Designing a minibinder for a putative cyanobacterial transcriptional regulator

The binder covers a mostly helical surface of its target, a putative transcriptional regulator from Cyanobacteriota. The surface has a hydrophobic center, with mainly basic residues on one side and acidic ones on the other. The 89-residue minibinder meets it with its opening loop and its first and third helices. All structures and binding outcomes here come from computation, and none from experiment.

Target sequence: METKRDQPLTLAQLRERANFTQAQLAVTMGVSVSTVSDWENGKKEPRLKHFRLLMEFLGCTFEELCEAFDQVKRR

Starting binder: DEEDFVSLEDVDFLEEIIDREEKEVEERVKDEKKKREAIELIKQIRKIIKKMREYVERGGESEEAAEIGNRLFRKLRRPMVMILRLLRQ

Computed backbone of the complex, before any changes:
Amino acid sequence: METKRDQPLTLAQLRERANFTQAQLAVTMGVSVSTVSDWENGKKEPRLKHFRLLMEFLGCTFEELCEAFDQVKRR
Amino acid sequence: DEEDFVSLEDVDFLEEIIDREEKEVEERVKDEKKKREAIELIKQIRKIIKKMREYVERGGESEEAAEIGNRLFRKLRRPMVMILRLLRQ
Repeated sequence: METKRDQPLTLAQLRERANFTQAQLAVTMGVSVSTVSDWENGKKEPRLKHFRLLMEFLGCTFEELCEAFDQVKRR
Repeated sequence: DEEDFVSLEDVDFLEEIIDREEKEVEERVKDEKKKREAIELIKQIRKIIKKMREYVERGGESEEAAEIGNRLFRKLRRPMVMILRLLRQ
């Protein structure tokens, strides 16, 4: 709960902070590794249930996820 | 895929978040122009949440309702980020 810092974290950084590899997160979330990669690269959009699961497993806030996914879409 | 349903609990969750953000804006944003911008973004988000609630109540767990609910969820994320950035300044 904490990153009120200057720079928003990417999804990959949030995942790494929680000590997950892409494969480990994929297994935990019940999705493919390519889905996790596509979320991190902006090729796919997660749905609301995925946001809630990511919050639970990565220990991050809704705001952190919104920021992370917005960064990818701006590109 | 069918497990992607948006529930009333999900809509309540989003409303709690925006209620908190509105309080933060009222308390922390001092610049009147920035405050007005944040209030407009909050209004946009509340309209989206209201539509989400209407679709969830009408269709519940139908595939059509789930698709519309998730599309509305995608639309609310950008205004939410814009509010966060105004608060950070």

Every mutation is in the binder. Each variant is made from, and compared with, the parent sequence, meaning the best design up to that point.

1. What does L76W do in helix 3? Prediction: The variant comes out behind, and the parent sequence stays. Binder Leu76 only grazes target Phe62, and with tryptophan the model finds no reliable binding arrangement. The large ring may not fit here.

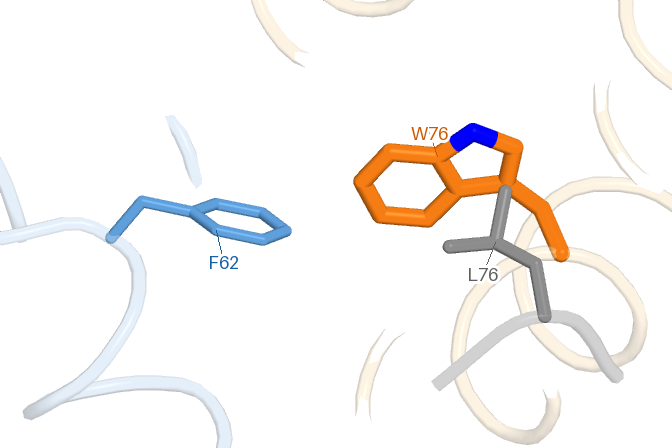
L76W beside target Phe62, with the old side chain gray, the new one orange and target residues blue. These views use one predicted model apiece and draw its polar contacts as dashes; the text follows the consensus of the predictions, so the two can differ.

2. How does F73M, also in helix 3, fare? Prediction: Binding is greatly diminished, so the mutation is dropped. Binder Phe73 rests against target Arg47, Leu48, Phe51 and Phe62, whereas the methionine variant cannot be placed with confidence. A slender, flexible chain probably cannot fill this hydrophobic center as a flat ring does.

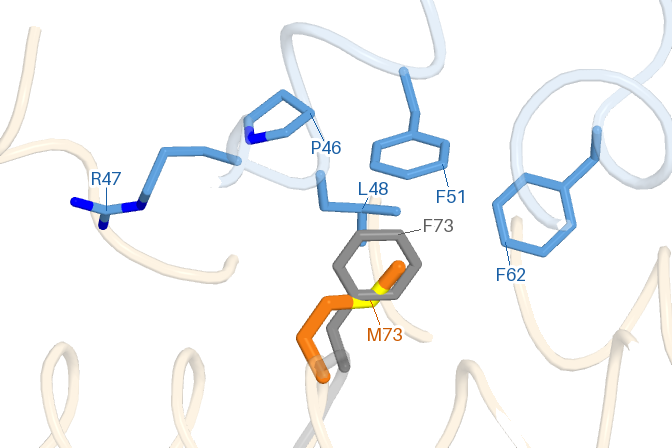
F73M with target Arg47, Leu48, Phe51 and Phe62.

3. What follows from R74G in helix 3? Prediction: This variant binds more tightly and becomes the parent sequence. Binder Arg74 hardly reaches target Glu45, and glycine makes no lasting contact. Elsewhere, binder Arg20 gains a salt bridge to target Glu63 and binder Arg77 settles against target Pro46, while binder Val81 leaves target Glu67. Removing a long side chain may let its neighbors seat better.

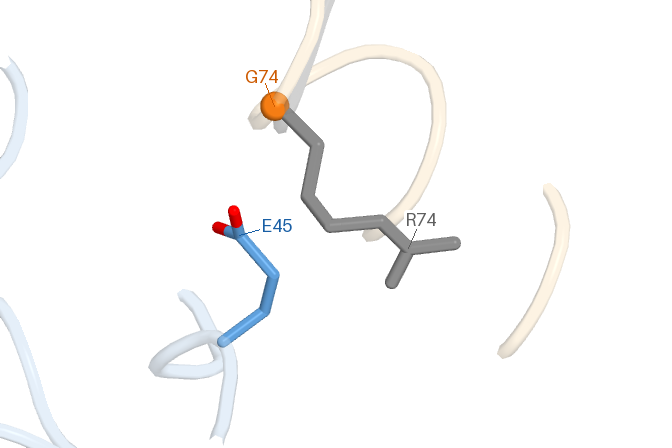
R74G near target Glu45.

4. Does E21I in helix 1 change binding? Prediction: It makes little difference, and the parent sequence is kept. Binder Glu21 lies near the like charge of target Glu63. Isoleucine removes that pairing but scarcely touches the target, suggesting that the repulsion costs little.

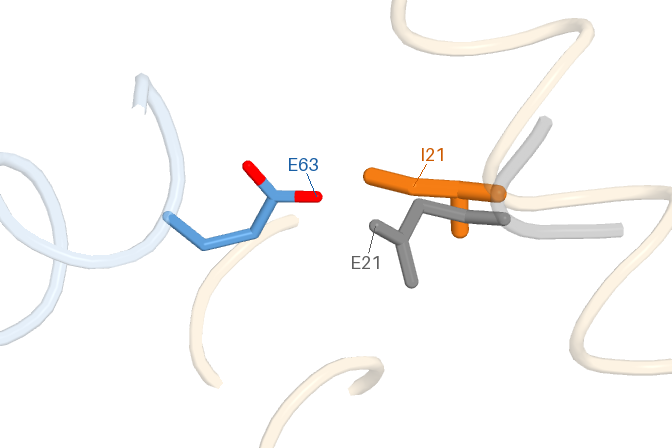
E21I near target Glu63.

5. What is the effect of R78Y in helix 3? Prediction: The variant binds far more weakly and is discarded. Binder Arg78 lies against target Asp70 and forms a salt bridge with it. Tyrosine only brushes that residue, and binder Arg77 loses target Pro46. A neutral ring seems a poor substitute for the charge pair.

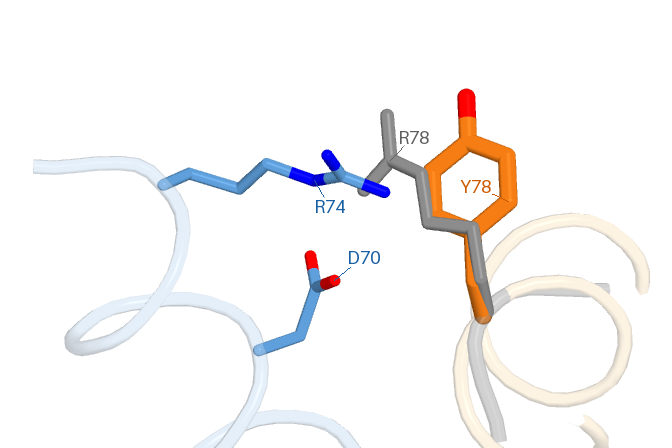
R78Y with target Asp70 and Arg74.

6. What happens when D1E, F13I, R77Y and V81K come together? Prediction: The combination falls far behind and is not kept. In the parent sequence, binder Asp1 has no stable contact, but binder Phe13 covers target Arg52, Met55 and Phe62. Binder Arg77 pairs with target Glu45 and touches Pro46, Phe51 and Cys66, while binder Val81 meets target Cys66 and Asp70. The variant yields no dependable complex, and no single mutation can be blamed from this result.

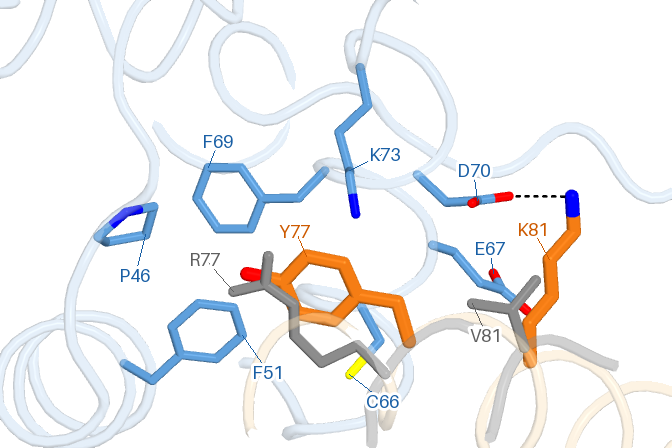
R77Y and V81K with target residues including Phe51, Cys66 and Asp70.

7. How does R77M in helix 3 compare? Prediction: It diminishes binding, leaving the parent sequence in place. Methionine keeps the contact with target Phe51 but gives up Pro46, Cys66 and the salt bridge to Glu45, although binder Val81 regains target Glu67. In this setting, arginine's pairing of a greasy stem with a charged tip appears useful.

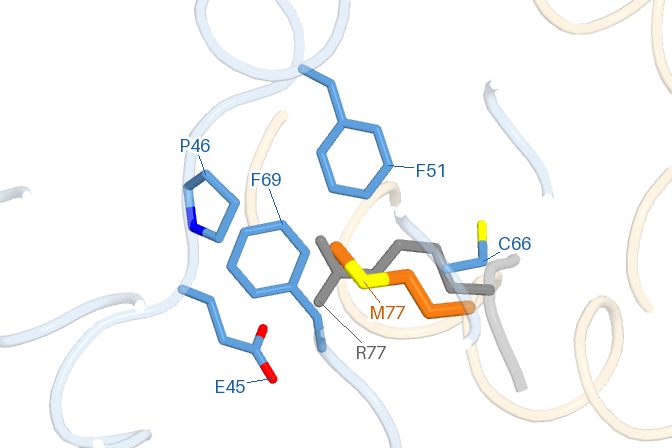
R77M with target Glu45, Pro46, Phe51 and Cys66.

8. What does E21L do in helix 1? Prediction: The variant is about level with the parent sequence, which stays. Like isoleucine, leucine removes the negative charge near target Glu63 and makes almost no contact. Binder Arg78 also comes near the like charge of target Arg74. Position 21 seems to offer a hydrophobic side chain little to hold.

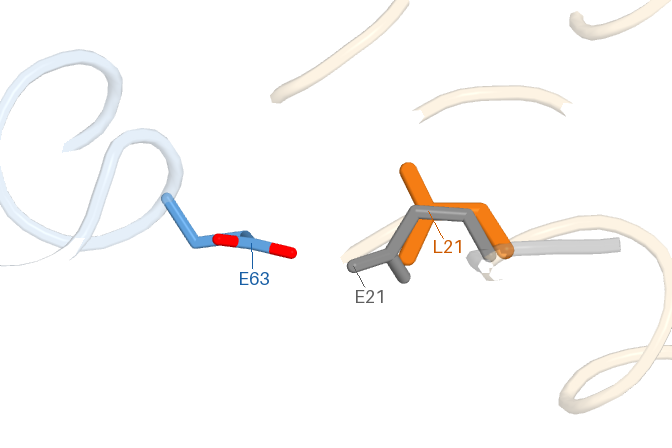
E21L near target Glu63.

9. How does L76V in helix 3 turn out? Prediction: Binding is much weaker, and the variant is set aside. Binder Leu76 now rests on target Phe62, which the shorter valine fails to reach. The binder also loses Val6's contact with target Leu48, Asn70's hydrogen bond to target Leu48 and its own Glu67's salt bridge to target Arg47. With tryptophan also behind, leucine's size and shape probably help seat the helix.

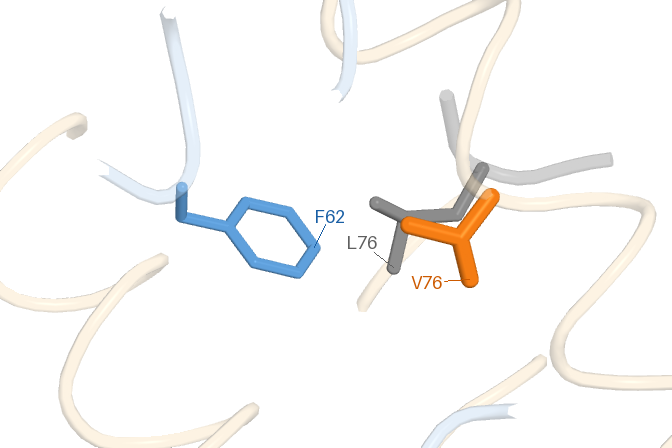
L76V beside target Phe62.

10. What comes of N70Q in helix 3? Prediction: The variant comes out far behind and is dropped. Binder Asn70 touches target Arg47 and hydrogen-bonds to the backbone of target Leu48. Glutamine keeps the first contact but loses the bond, and binder Val6, Leu76 and Arg77 each lose a contact too. One extra methylene probably carries the amide past its partner.

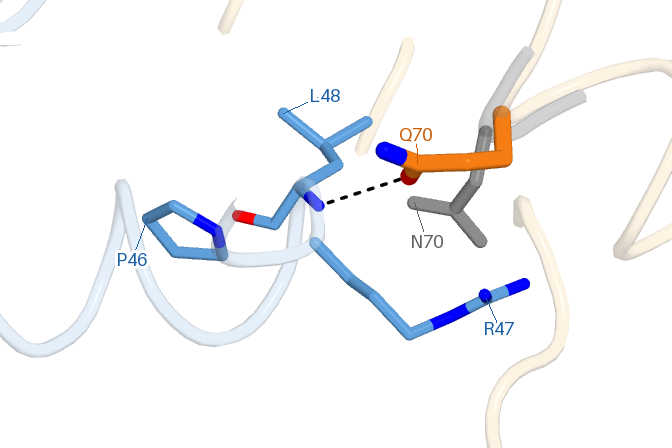
N70Q with target Pro46, Arg47 and Leu48.

11. Does R78E in helix 3 alter binding? Prediction: It binds more weakly, so the parent sequence stands. The salt bridge to target Asp70 disappears, and glutamate finds no steady partner. Binder Leu76 also loses target Phe62, and binder Arg77 loses target Cys66. Both glutamate and tyrosine forfeit the charge pair, the likely common cause.

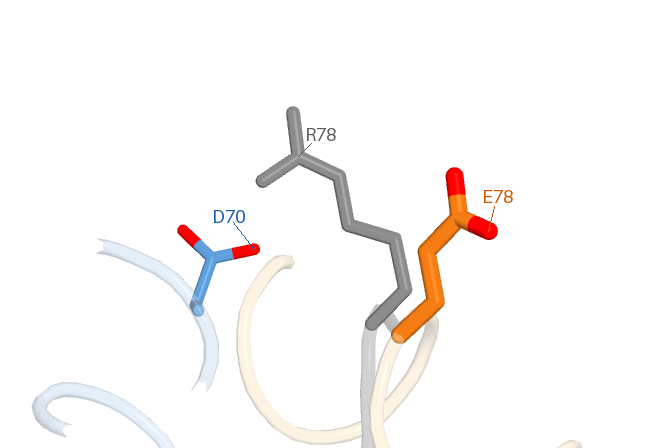
R78E near target Asp70.

12. What does R77Y do by itself? Prediction: It sharply diminishes binding and is not retained. Tyrosine lies against target Phe51, Phe69 and Lys73, giving up arginine's contacts with Glu45, Pro46 and Cys66. Binder Gly74 gains a backbone hydrogen bond to target Lys73, but binder Arg78 loses its salt bridge to target Asp70 and binder Leu76 leaves target Phe62. The rigid ring may shift the helix.

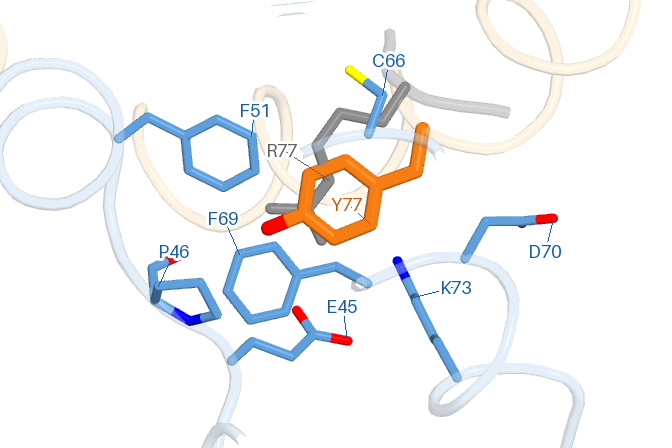
R77Y with target Glu45, Phe51, Phe69 and Lys73.

13. What is the result of R20Y in helix 1? Prediction: Binding is essentially unchanged, and the parent sequence remains. Tyrosine gives up binder Arg20's salt bridge to target Glu63 without finding another partner, and binder Leu76 slips off target Phe62. This salt bridge appears dispensable.

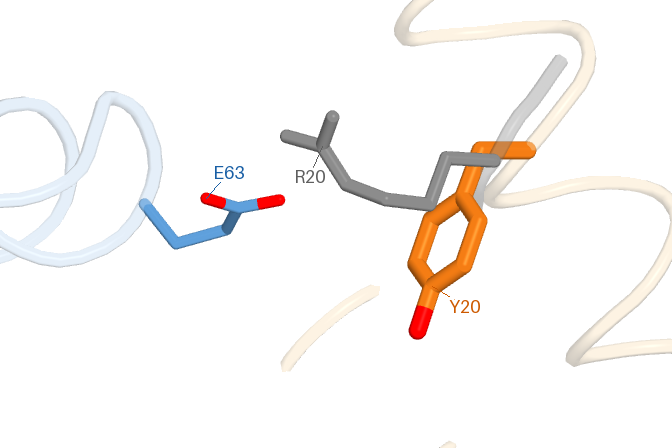
R20Y near target Glu63.

14. How does E21D in helix 1 fare? Prediction: The variant comes out behind and is not adopted. Aspartate leaves a negative charge near target Glu63. Binder Val6 and Leu76 lose their hydrophobic contacts, and binder Arg77 moves from target Pro46 toward Phe69 and Asp70. The local contact does not explain the result, though aspartate favors helices less than glutamate, leucine or isoleucine.

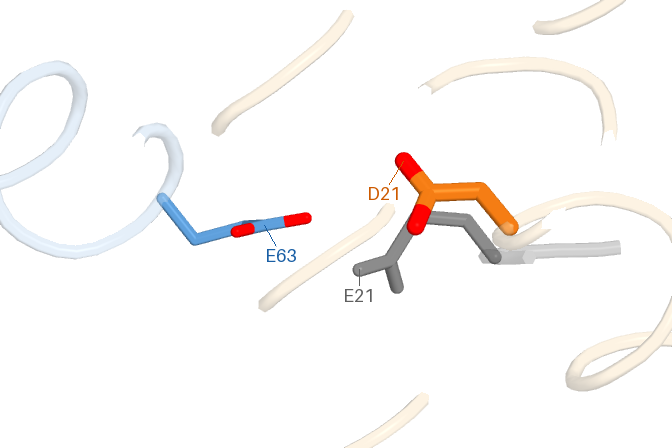
E21D near target Glu63.

15. What do D4E, N70E, F73I and R78H do together? Prediction: They bind far more weakly, and none is carried forward. The mutations replace binder Asp4, paired with target Arg47 and Lys49; binder Asn70, bonded to the backbone of target Leu48; binder Phe73, in the hydrophobic center; and binder Arg78, paired with target Asp70. No trustworthy arrangement emerges. The last three positions are each sensitive to other substitutions, but their shares here cannot be separated.

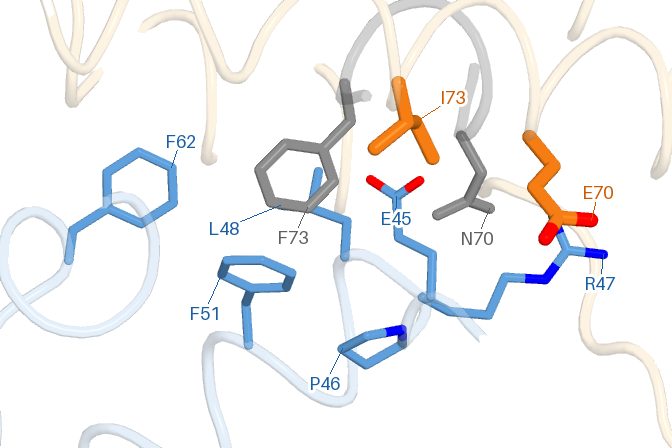
F73I and N70E with target Arg47, Leu48, Phe51 and Phe62.

16. What does D4M do in the opening loop? Prediction: It boosts binding, and this variant becomes the parent sequence. Binder Asp4's salt bridges to target Arg47 and Lys49 give way to methionine lying along Arg47, Lys49 and His50. Target Lys49 gains a hydrogen bond from binder Ser7 and a salt bridge from binder Asp10. Methionine probably suits the hydrocarbon stems of these basic residues while freeing the lysine for other partners.

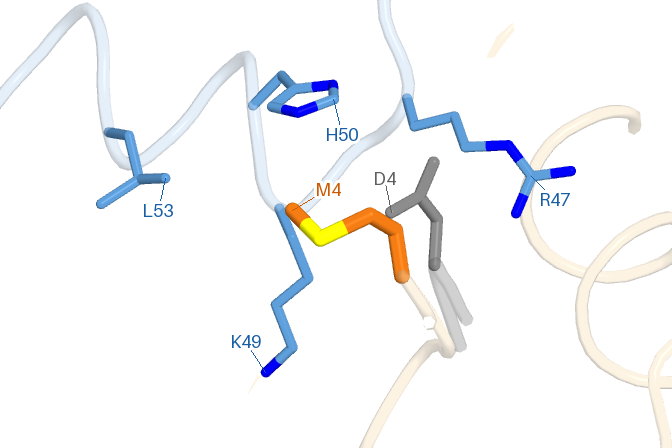
D4M with target Arg47, Lys49 and His50.

17. How does M80Q in helix 3 compare? Prediction: The variant trails by a wide margin and is discarded. Binder Met80 rests on target Phe62, and glutamine touches both Phe62 and Cys66. Binder Arg77, however, trades target Pro46 and Phe51 for Phe69. Placing a polar amide against this hydrophobic patch is probably costly even though contact persists.

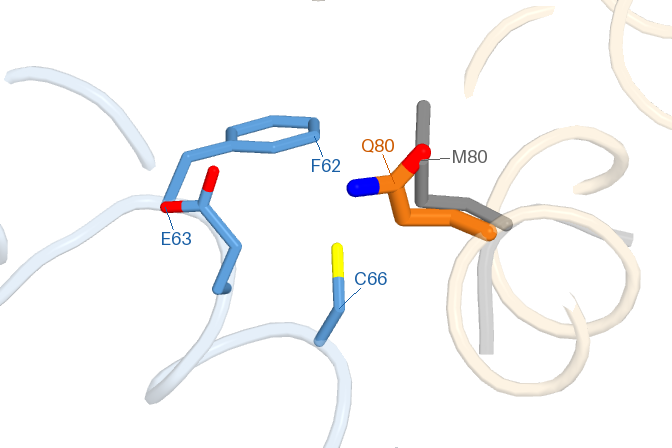
M80Q with target Phe62, Glu63 and Cys66.

18. What follows from combining F5L, E9D, A66D and L84N? Prediction: The variant comes out ahead, and all four mutations enter the parent sequence. Binder Asp9 and Asp66 form salt bridges with target Arg52 and Arg47, respectively, which their predecessors hardly reached. Binder Leu5 only grazes target Lys49, as phenylalanine did, and binder Asn84 keeps leucine's contact with target Glu63. Binder Met4 and Phe73 lose target Arg47, and binder Arg20 loses target Glu63. The new charge pairs are a plausible cause, but no mutation is tested alone.

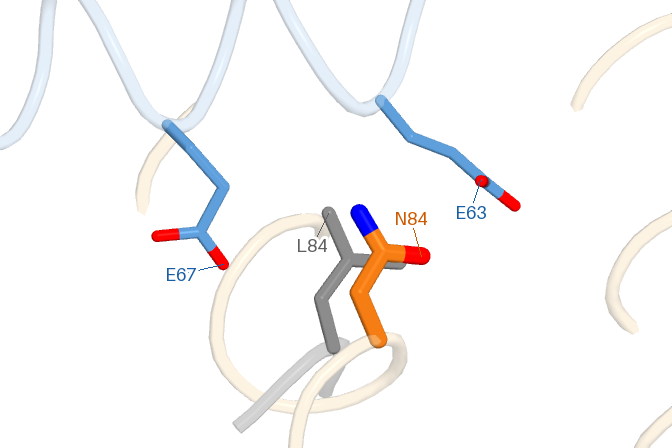
L84N with target Glu63 and Glu67.

19. What does R77M do in this parent sequence? Prediction: It comes out about even, so arginine stays. Methionine again keeps only target Phe51, but binder Gly74 now gains a backbone hydrogen bond to target Lys73, and arginine's like-charge pairing with that lysine is gone. These changes may offset the losses, suggesting that the value of binder Arg77 depends on the surrounding design.

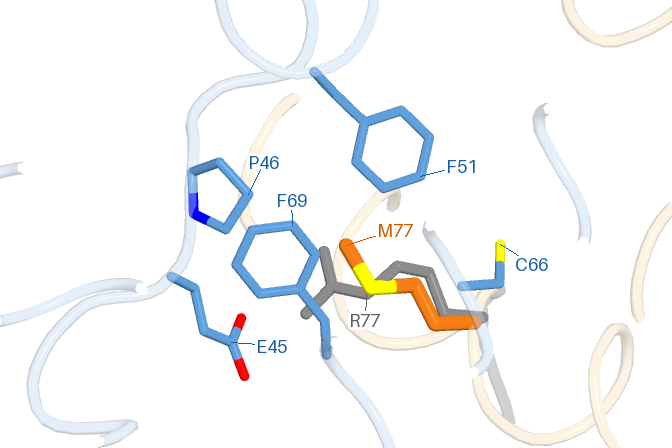
R77M with target Glu45, Pro46, Phe51 and Cys66.

The best design overall is variant 18, which carries D4M, F5L, E9D, A66D, R74G and L84N. It is predicted to bind far more tightly than the starting binder, with a confidently modelled interface.

Final binder: DEEMLVSLDDVDFLEEIIDREEKEVEERVKDEKKKREAIELIKQIRKIIKKMREYVERGGESEEADEIGNRLFGKLRRPMVMINRLLRQ

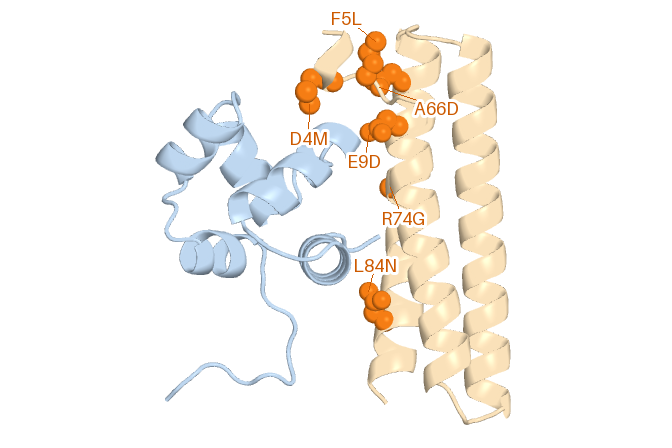
The final complex, with the target pale blue, the binder pale orange and side chains that differ from the start as orange spheres.

What does this target want from a binder? The predictions favor a closely fitted hydrophobic center over target Leu48, Phe51 and Phe62, with phenylalanine at binder position 73, leucine at 76 and methionine at 80. Binder Phe13, Leu14 and Ile17 extend this cover, though none is tested alone. Beside it, binder Asn70 appears to have the length needed to bond to the backbone of target Leu48.

Around the center, the predictions favor binder Arg78 opposite target Asp70, methionine at binder position 4 and glycine at 74. Binder aspartates at 9, 10 and 66 face target Arg52, Lys49 and Arg47, although their individual worth is unknown. Arginine is the safest choice at binder position 77, with methionine matching it only in the final design, while positions 20 and 21 tolerate some change. The predictions argue against resizing the central side chains, making position 80 polar, lengthening Asn70, removing the positive charge at 78, or placing tyrosine at 77 or aspartate at 21.